# Designing a minibinder against a Kocuria DUF2087 protein

The target was a DUF2087 domain-containing protein from Kocuria.

Target sequence: MIDTADGAWSPTEVFRELLAEGARDTPKGYERFLEFGRVARWPSKAADKDGLIRWIMDQCLAADERVEERELNDRIEKFSDDPALIRRHCVDTGYIMRAPGGTEYRR

Starting binder sequence: SEKEIILEMEEKFMEFLVEKMGLENGYEFYKKDSKKIDKDFRKFLKELYKEFKSKGVPKKLAKKVINKFANAYNVLARRAWSQ

Co-folded model of the target and the binder:
């Protein structure tokens, strides 16, 4: 029943553009590792795992942001039950930086 | 048809964004309690998956559409974080 959409129909074009933006932001090779938008299994190849982790971080930390660890973990939890794995990987490989003082992160 | 079922689920997802996230009001509800909305969204996606299954949509197609909705939801979440 779409009758409930009478008041919510106006943004159909905006909605379609939103779906398109989400699709553009998600590399096709990662969809097979996701269920309900969350990591269901990690890739066995290190390069694929690295790429998926970096993609998740891209969704969570913008180029001009500085974000405290608690907030960053909360964002990463949208994608994974193991935010420390993702954060550590990105720090260890130089993809993000931990600021002096130890609790703030940036690209 | 599968196409008609997918359109129905898209309408339900748009309704969620408007009514539960506050899409038309600067993401107001999401900004107030993003963890609650995320939890509600995860439940919403699981219910949609059950509906796809009950209507005979193949598992692979249902999961693909559901991931598409999750991707769109995350775009809105990022916009809300930046406001």
């Amino acid at each position: 029943m779409i009758d409930t959409a009478d008041g919510a129909w106006s943004p159909t074009e905006v909605f379609r553009e939103l779906l398109a933006e989400g699709a553009r932001d998600t590399p096709k090779g990662y969809e097979r590792f996701l269920e309900f938008g969350r990591v269901a299994r990690w890739p066995s190849k290190a390069a694929d795992k690295d790429g998926l982790i970096r993609w998740i971080m891209d969704q969570c930390l913008a180029a001009d942001e500085r974000v405290e660890e608690r907030e960053l973990n909360d964002r990463i939890e949208k994608f994974s039950d193991d935010p420390a794995l993702i954060r550590r990987h990105c720090v260890d490989t130089g993809y993000i930086m931990r600021a002096p003082g130890g609790t703030e992160y940036r690209r | 048809s599968e196409k008609e079922i997918i359109l129905e689920m898209e309408e339900k997802f748009m309704e969620f964004l408007v009514e539960k996230m506050g899409l038309e009001n600067g993401y107001e509800f999401y900004k107030k309690d993003s963890k609650k909305i995320d939890k509600d969204f995860r439940k919403f996606l699981k219910e949609l998956y059950k509906e796809f299954k009950s209507k005979g949509v193949p598992k692979k197609l249902a999961k693909k559409v559901i991931n598409k909705f999750a991707n769109a939801y995350n775009v809105l979440a990022r916009r809300a974080w930046s406001q």

All structures and effects described here are model predictions, and none has been tested in the lab.

## Around the target's Asp74 and Lys78

The first mutant, Trp81Ala, was predicted to bind worse than the starting design, which served as the initial template. Near the end of the binder's fourth helix, Trp81 had rested against the target's Cys60, Arg75 and Lys78. Alanine made no lasting contact, suggesting that it takes a large side chain to cover this surface.

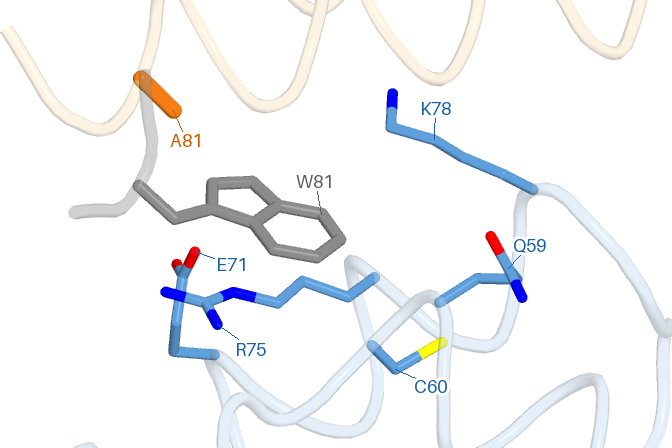
Trp81Ala near the target's Cys60, Arg75 and Lys78, with the old side chain in gray, the new one in orange and target residues in blue. Here and below, any dashes link polar atoms that lie close in one sampled model; the discussion ignores those that don't recur across predictions.

Predicted affinity also fell with Lys35Glu, in the binder's third helix. Lysine had lain against the target's Asp74 and formed a salt bridge with it. Glutamate lost both interactions, probably because it offered a negative charge to an acidic partner.

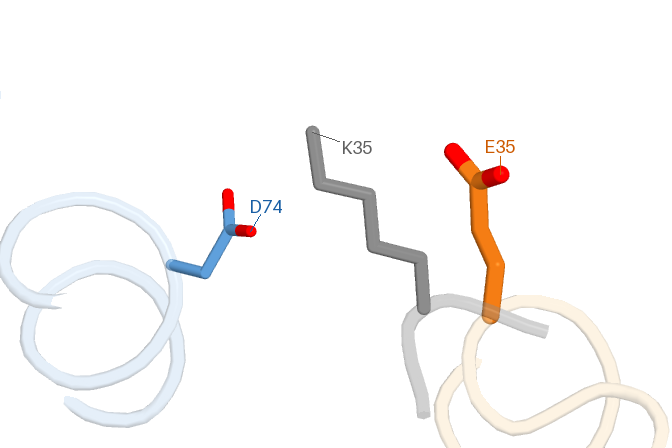
Lys35Glu beside the target's Asp74.

## The fourth helix and its neighbors

With Ala70Ile, predicted affinity rose. Alanine, in the fourth helix, had only grazed the target's Phe36 and Gly37, whereas isoleucine packed against both. The binder's Lys35 also gained a salt bridge to the target's Glu77, although polar links to the target's Lys78 and Glu35 disappeared. Filling the space beside an aromatic ring with a nonpolar group apparently outweighed those losses. This mutant became the template.

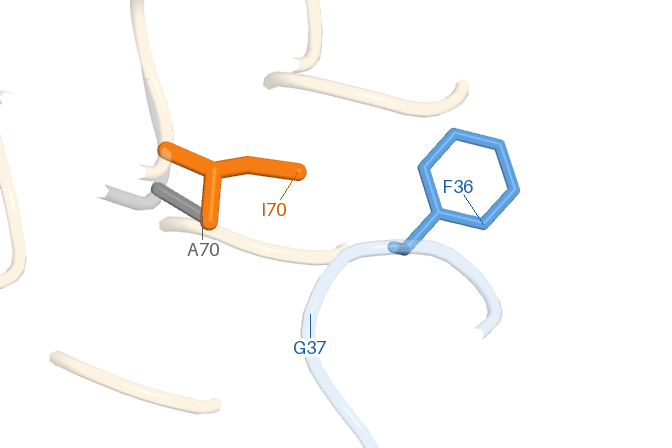
Ala70Ile next to the target's Phe36 and Gly37.

Two positions along, Ala72Lys lowered predicted affinity. Alanine had nestled against the target's Leu18 and Leu19. Lysine kept the Leu18 contact, hydrogen-bonded to its backbone and formed a salt bridge with the target's Glu21, but it let go of Leu19. The binder's Asn71 and Val75 lost packing too, so the long, charged side chain may have disturbed a close fit.

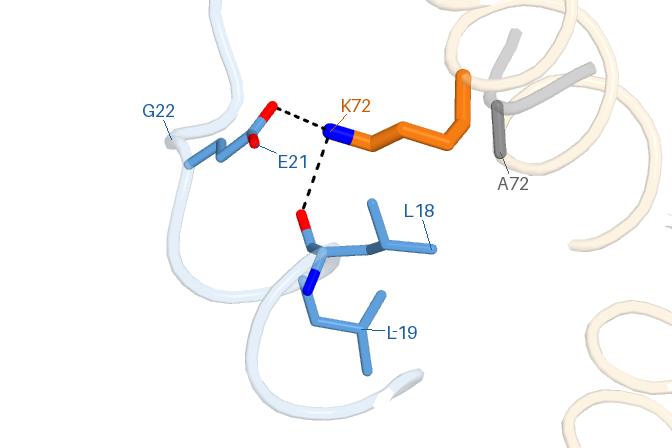
Ala72Lys among the target's Leu18, Leu19, Glu21 and Gly22.

## The acidic and basic patches

Lys35Arg left predicted affinity about where it was. The template's lysine paired with the target's Asp74 and Glu77, while arginine kept only the Asp74 salt bridge. Taken with the glutamate result, this suggested that a positive charge near Asp74 mattered more than which residue supplied it.

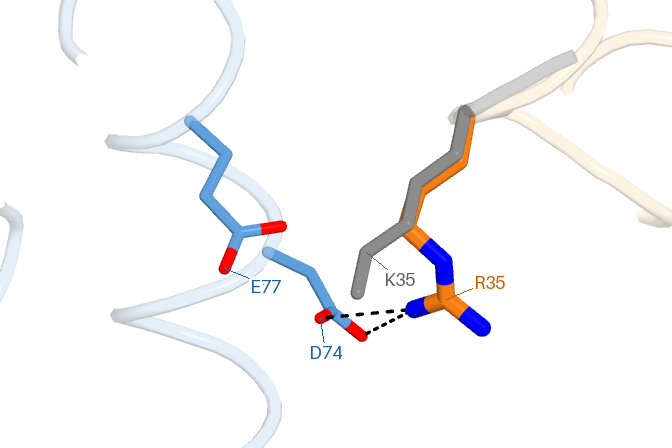
Lys35Arg near the target's Asp74 and Glu77.

The Trp81Asp mutant was predicted to bind worse. In place of tryptophan's packing on the target's Arg75 and Lys78, aspartate touched Arg75 and formed a salt bridge with Lys78, but it also brought its charge close to the target's Glu71. The binder's Asn74 lost its hydrogen bond to Lys78. Since alanine had also fared poorly, the simplest shared explanation was the loss of the broad indole ring.

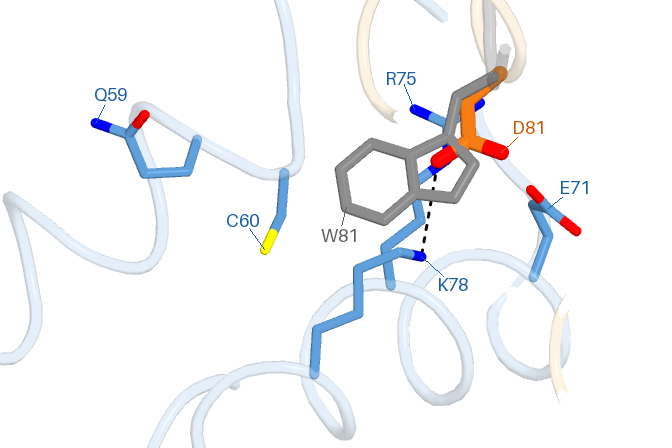
Trp81Asp near the target's Glu71, Arg75 and Lys78.

## A binder loop and the surface around the target's Phe36

Glu24Gln made little difference to predicted affinity. Neither side chain at this binder loop position stayed in contact with the target, so removing the charge probably had little to act on.

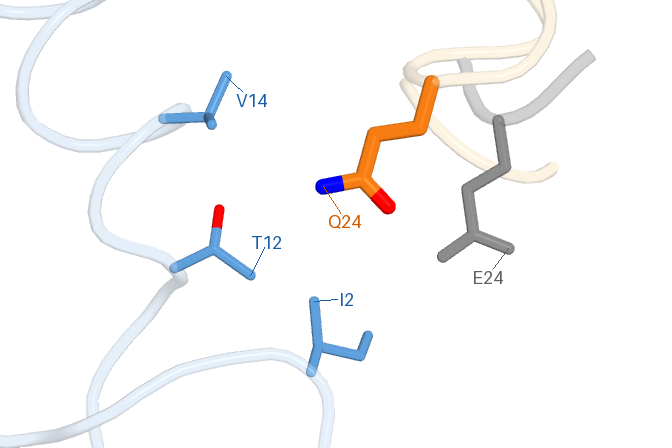
Glu24Gln with the target's Ile2, Thr12 and Val14.

Predicted affinity was similarly unmoved by Arg42Tyr, in the third helix. Arginine had packed against the target's Arg38, placing like charges close together. Tyrosine removed that pairing, kept the packing and also reached the target's Phe36. The contacts did not explain why this brought no benefit, and the template kept its arginine.

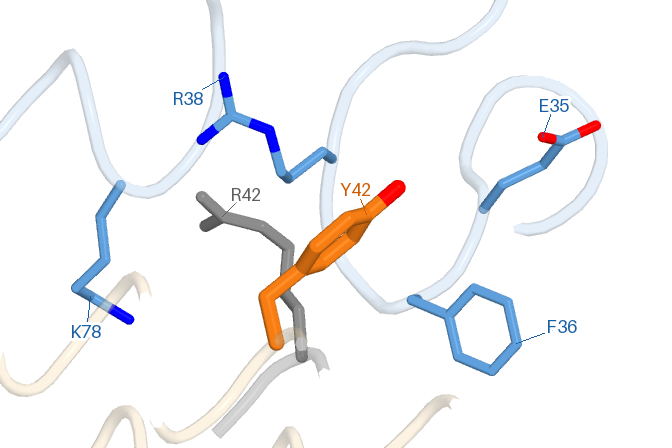
Arg42Tyr beside the target's Phe36 and Arg38.

For Asn74Trp, predicted affinity was far lower. Asparagine, in the fourth helix, had hydrogen-bonded to the target's Lys78 and packed against Phe79. Tryptophan touched the target's Gly37, Trp55 and Phe79 but gave up the hydrogen bond. A bulky ring may have been too much for a site suited to a compact polar group.

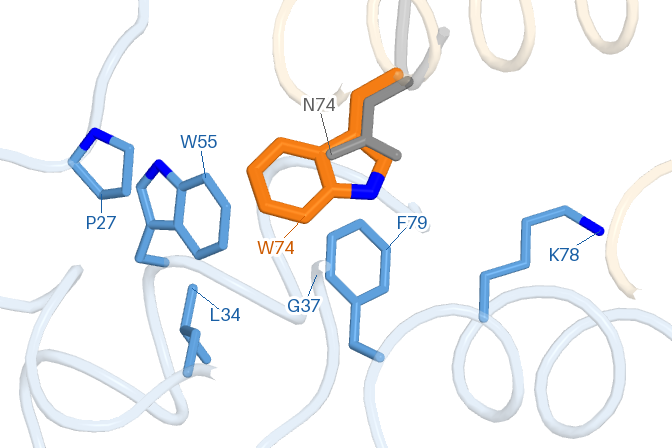
Asn74Trp among the target's Gly37, Trp55, Lys78 and Phe79.

Next door, Val75Ile was predicted to bind about as well as the template. Both valine and isoleucine lay against the target's Leu18 and Glu21. The site seemed to accept a slightly larger branched side chain without rewarding it, and valine stayed.

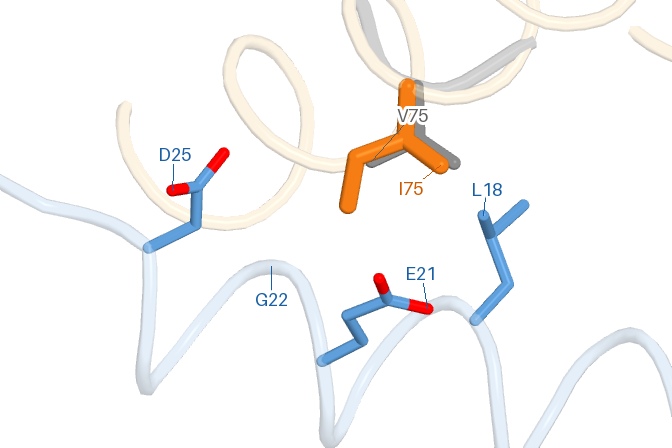
Val75Ile near the target's Leu18 and Glu21.

Ile66Leu also left predicted affinity essentially unchanged. Isoleucine, earlier in the same helix, had packed against the target's Phe36, which leucine only brushed. The looser contact may have mattered little because the binder's Leu45, Tyr49 and Ile70 also lay around that ring.

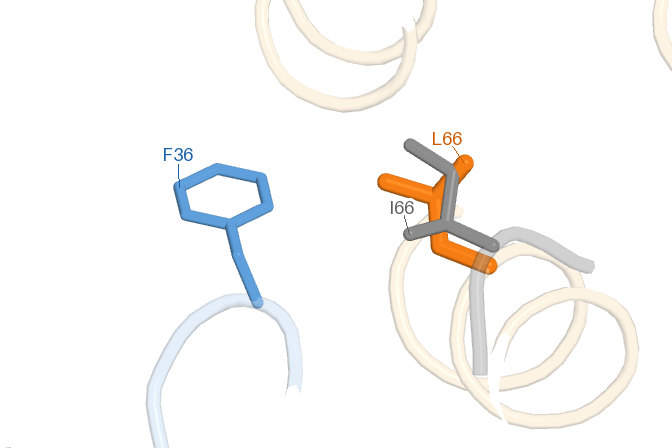
Ile66Leu beside the target's Phe36.

## The first and fourth helices

Predicted affinity was higher with Lys20Gly, in the binder's first helix. Neither residue made sustained contact with the target, and no contacts shifted elsewhere, so the interface offered no explanation. Glycine can adopt backbone angles that other residues avoid, but an effect on the binder's own fold was only a possibility. The change joined Ala70Ile in the template.

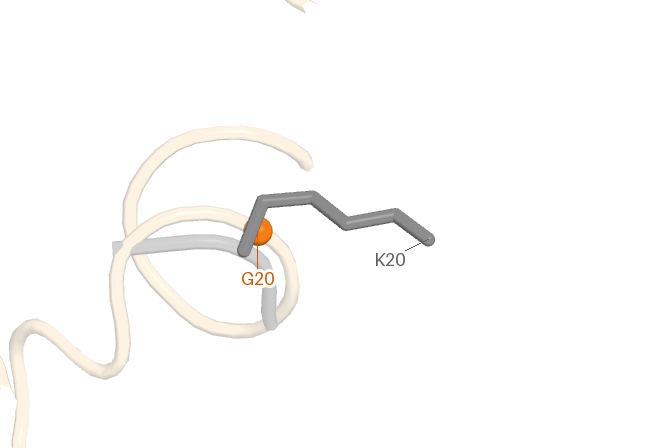
Lys20Gly, with no target residue close enough to be drawn.

Asn74Arg was predicted to bind worse than this template. Arginine reached the target's Trp55 and stayed against Phe79, but lost asparagine's hydrogen bond to the target's Lys78. Tryptophan had done much the same, strengthening the inference that this position needed a small side chain able to accept a hydrogen bond.

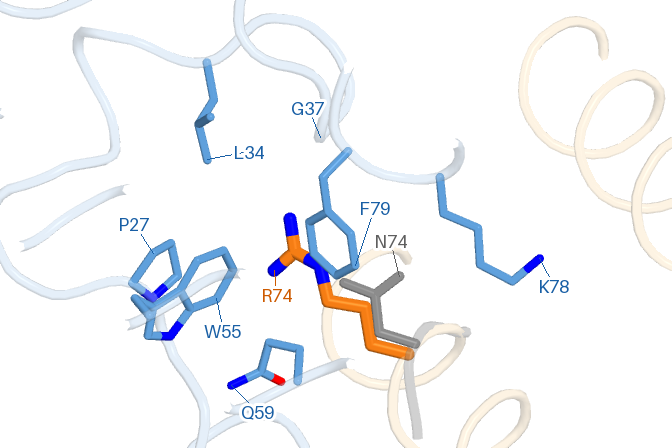
Asn74Arg among the target's Trp55, Lys78 and Phe79.

With Val75Arg, predicted affinity fell. Arginine preserved valine's packing on the target's Leu18 and Glu21 and added salt bridges to Glu21 and Asp25. However, the binder's Asn71, Ala72 and Tyr73 lost packing against the target's Thr26, Leu19 and Lys78, respectively. Given that isoleucine had been tolerated, arginine's length or charge was the likely problem, perhaps because the binder's Arg78 and Arg79 already served those same acids.

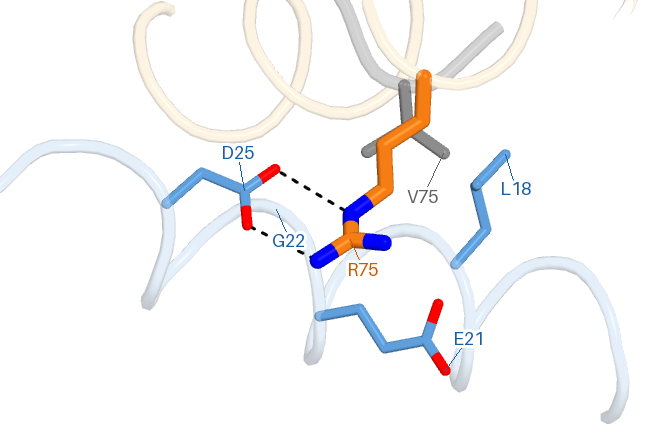
Val75Arg near the target's Leu18, Glu21 and Asp25.

Leu17His had no appreciable effect on predicted affinity. Both side chains at this first-helix position only skimmed the target's Leu18. The binder's Ile6 gained packing on the target's Phe15, and its Glu10 hydrogen-bonded to the target's Thr12, without evident benefit. Position 17 was probably too peripheral for its polarity to matter much.

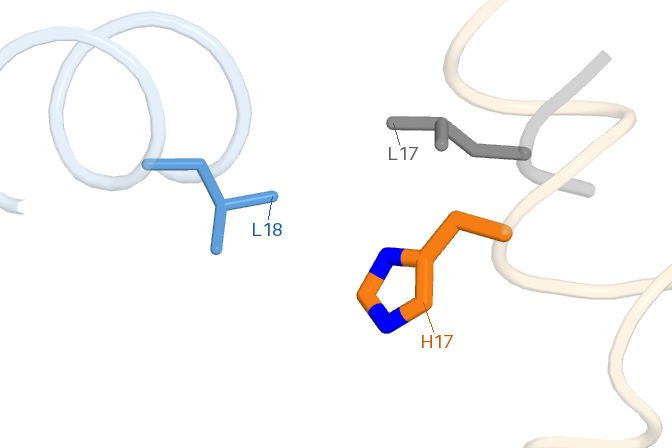
Leu17His beside the target's Leu18.

Lys68Leu, in the fourth helix, raised predicted affinity and was kept. Lysine had made only glancing contact with the target's Leu19, and leucine lightly touched both Leu19 and Ala23. Elsewhere, the binder's Glu10 gained a salt bridge to the target's Arg16, Asn67 packed against the target's Glu31, and Asn71 hydrogen-bonded to the target's Thr26. Leucine may have suited this nonpolar edge and helped the helix settle, though its own contacts were too light to account clearly for the gain.

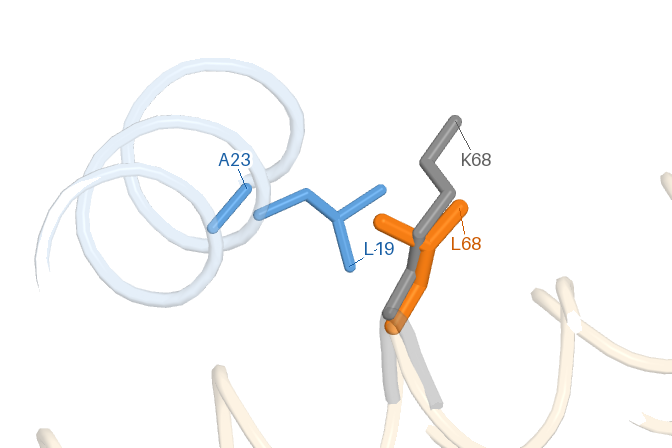
Lys68Leu near the target's Leu19 and Ala23.

## The whole interface

The best design combined Lys20Gly + Lys68Leu + Ala70Ile. It was predicted to bind far better than the starting design, and its interface was modelled with confidence.

Final binder sequence: SEKEIILEMEEKFMEFLVEGMGLENGYEFYKKDSKKIDKDFRKFLKELYKEFKSKGVPKKLAKKVINLFINAYNVLARRAWSQ

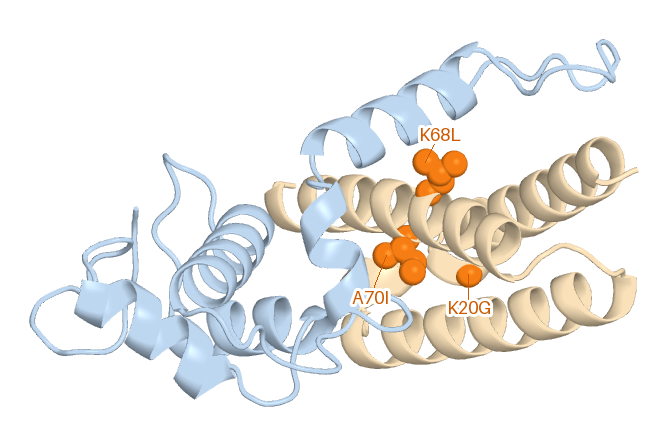
The final complex, with the target in pale blue, the binder in pale orange and the side chains that differ from the start as orange spheres.

For this target, the predictions favored a closely fitted fourth helix. On the binder, that meant a branched nonpolar residue at 70 against the target's Phe36 and Gly37, a small alanine at 72 against Leu18 and Leu19, and valine or isoleucine at 75 against Leu18 and Glu21. The compact, polar Asn74 and the broad Trp81, both meeting the target's Lys78, outperformed their tested replacements. Binder position 35 called for a positive charge facing the target's Asp74. Leucine at 68 and glycine at 20 were also favored, for less clear reasons.

Other modelled contacts were never probed directly. The binder's Glu10, Phe13 and Met14 covered the target's Phe15, while its Leu45, Lys46 and Tyr49 flanked Phe36. Its Asn71 hydrogen-bonded to Thr26, and its Arg78 and Arg79 paired with Asp25 and Glu21.

The predictions argued against an acid at binder position 35, a small residue at 81, bulky residues at 74, and long, positively charged ones at 72 or 75. New salt bridges at 72, 75 and 81 all came with lower predicted affinity, so preserving the existing fit looked more valuable than reaching for another charge.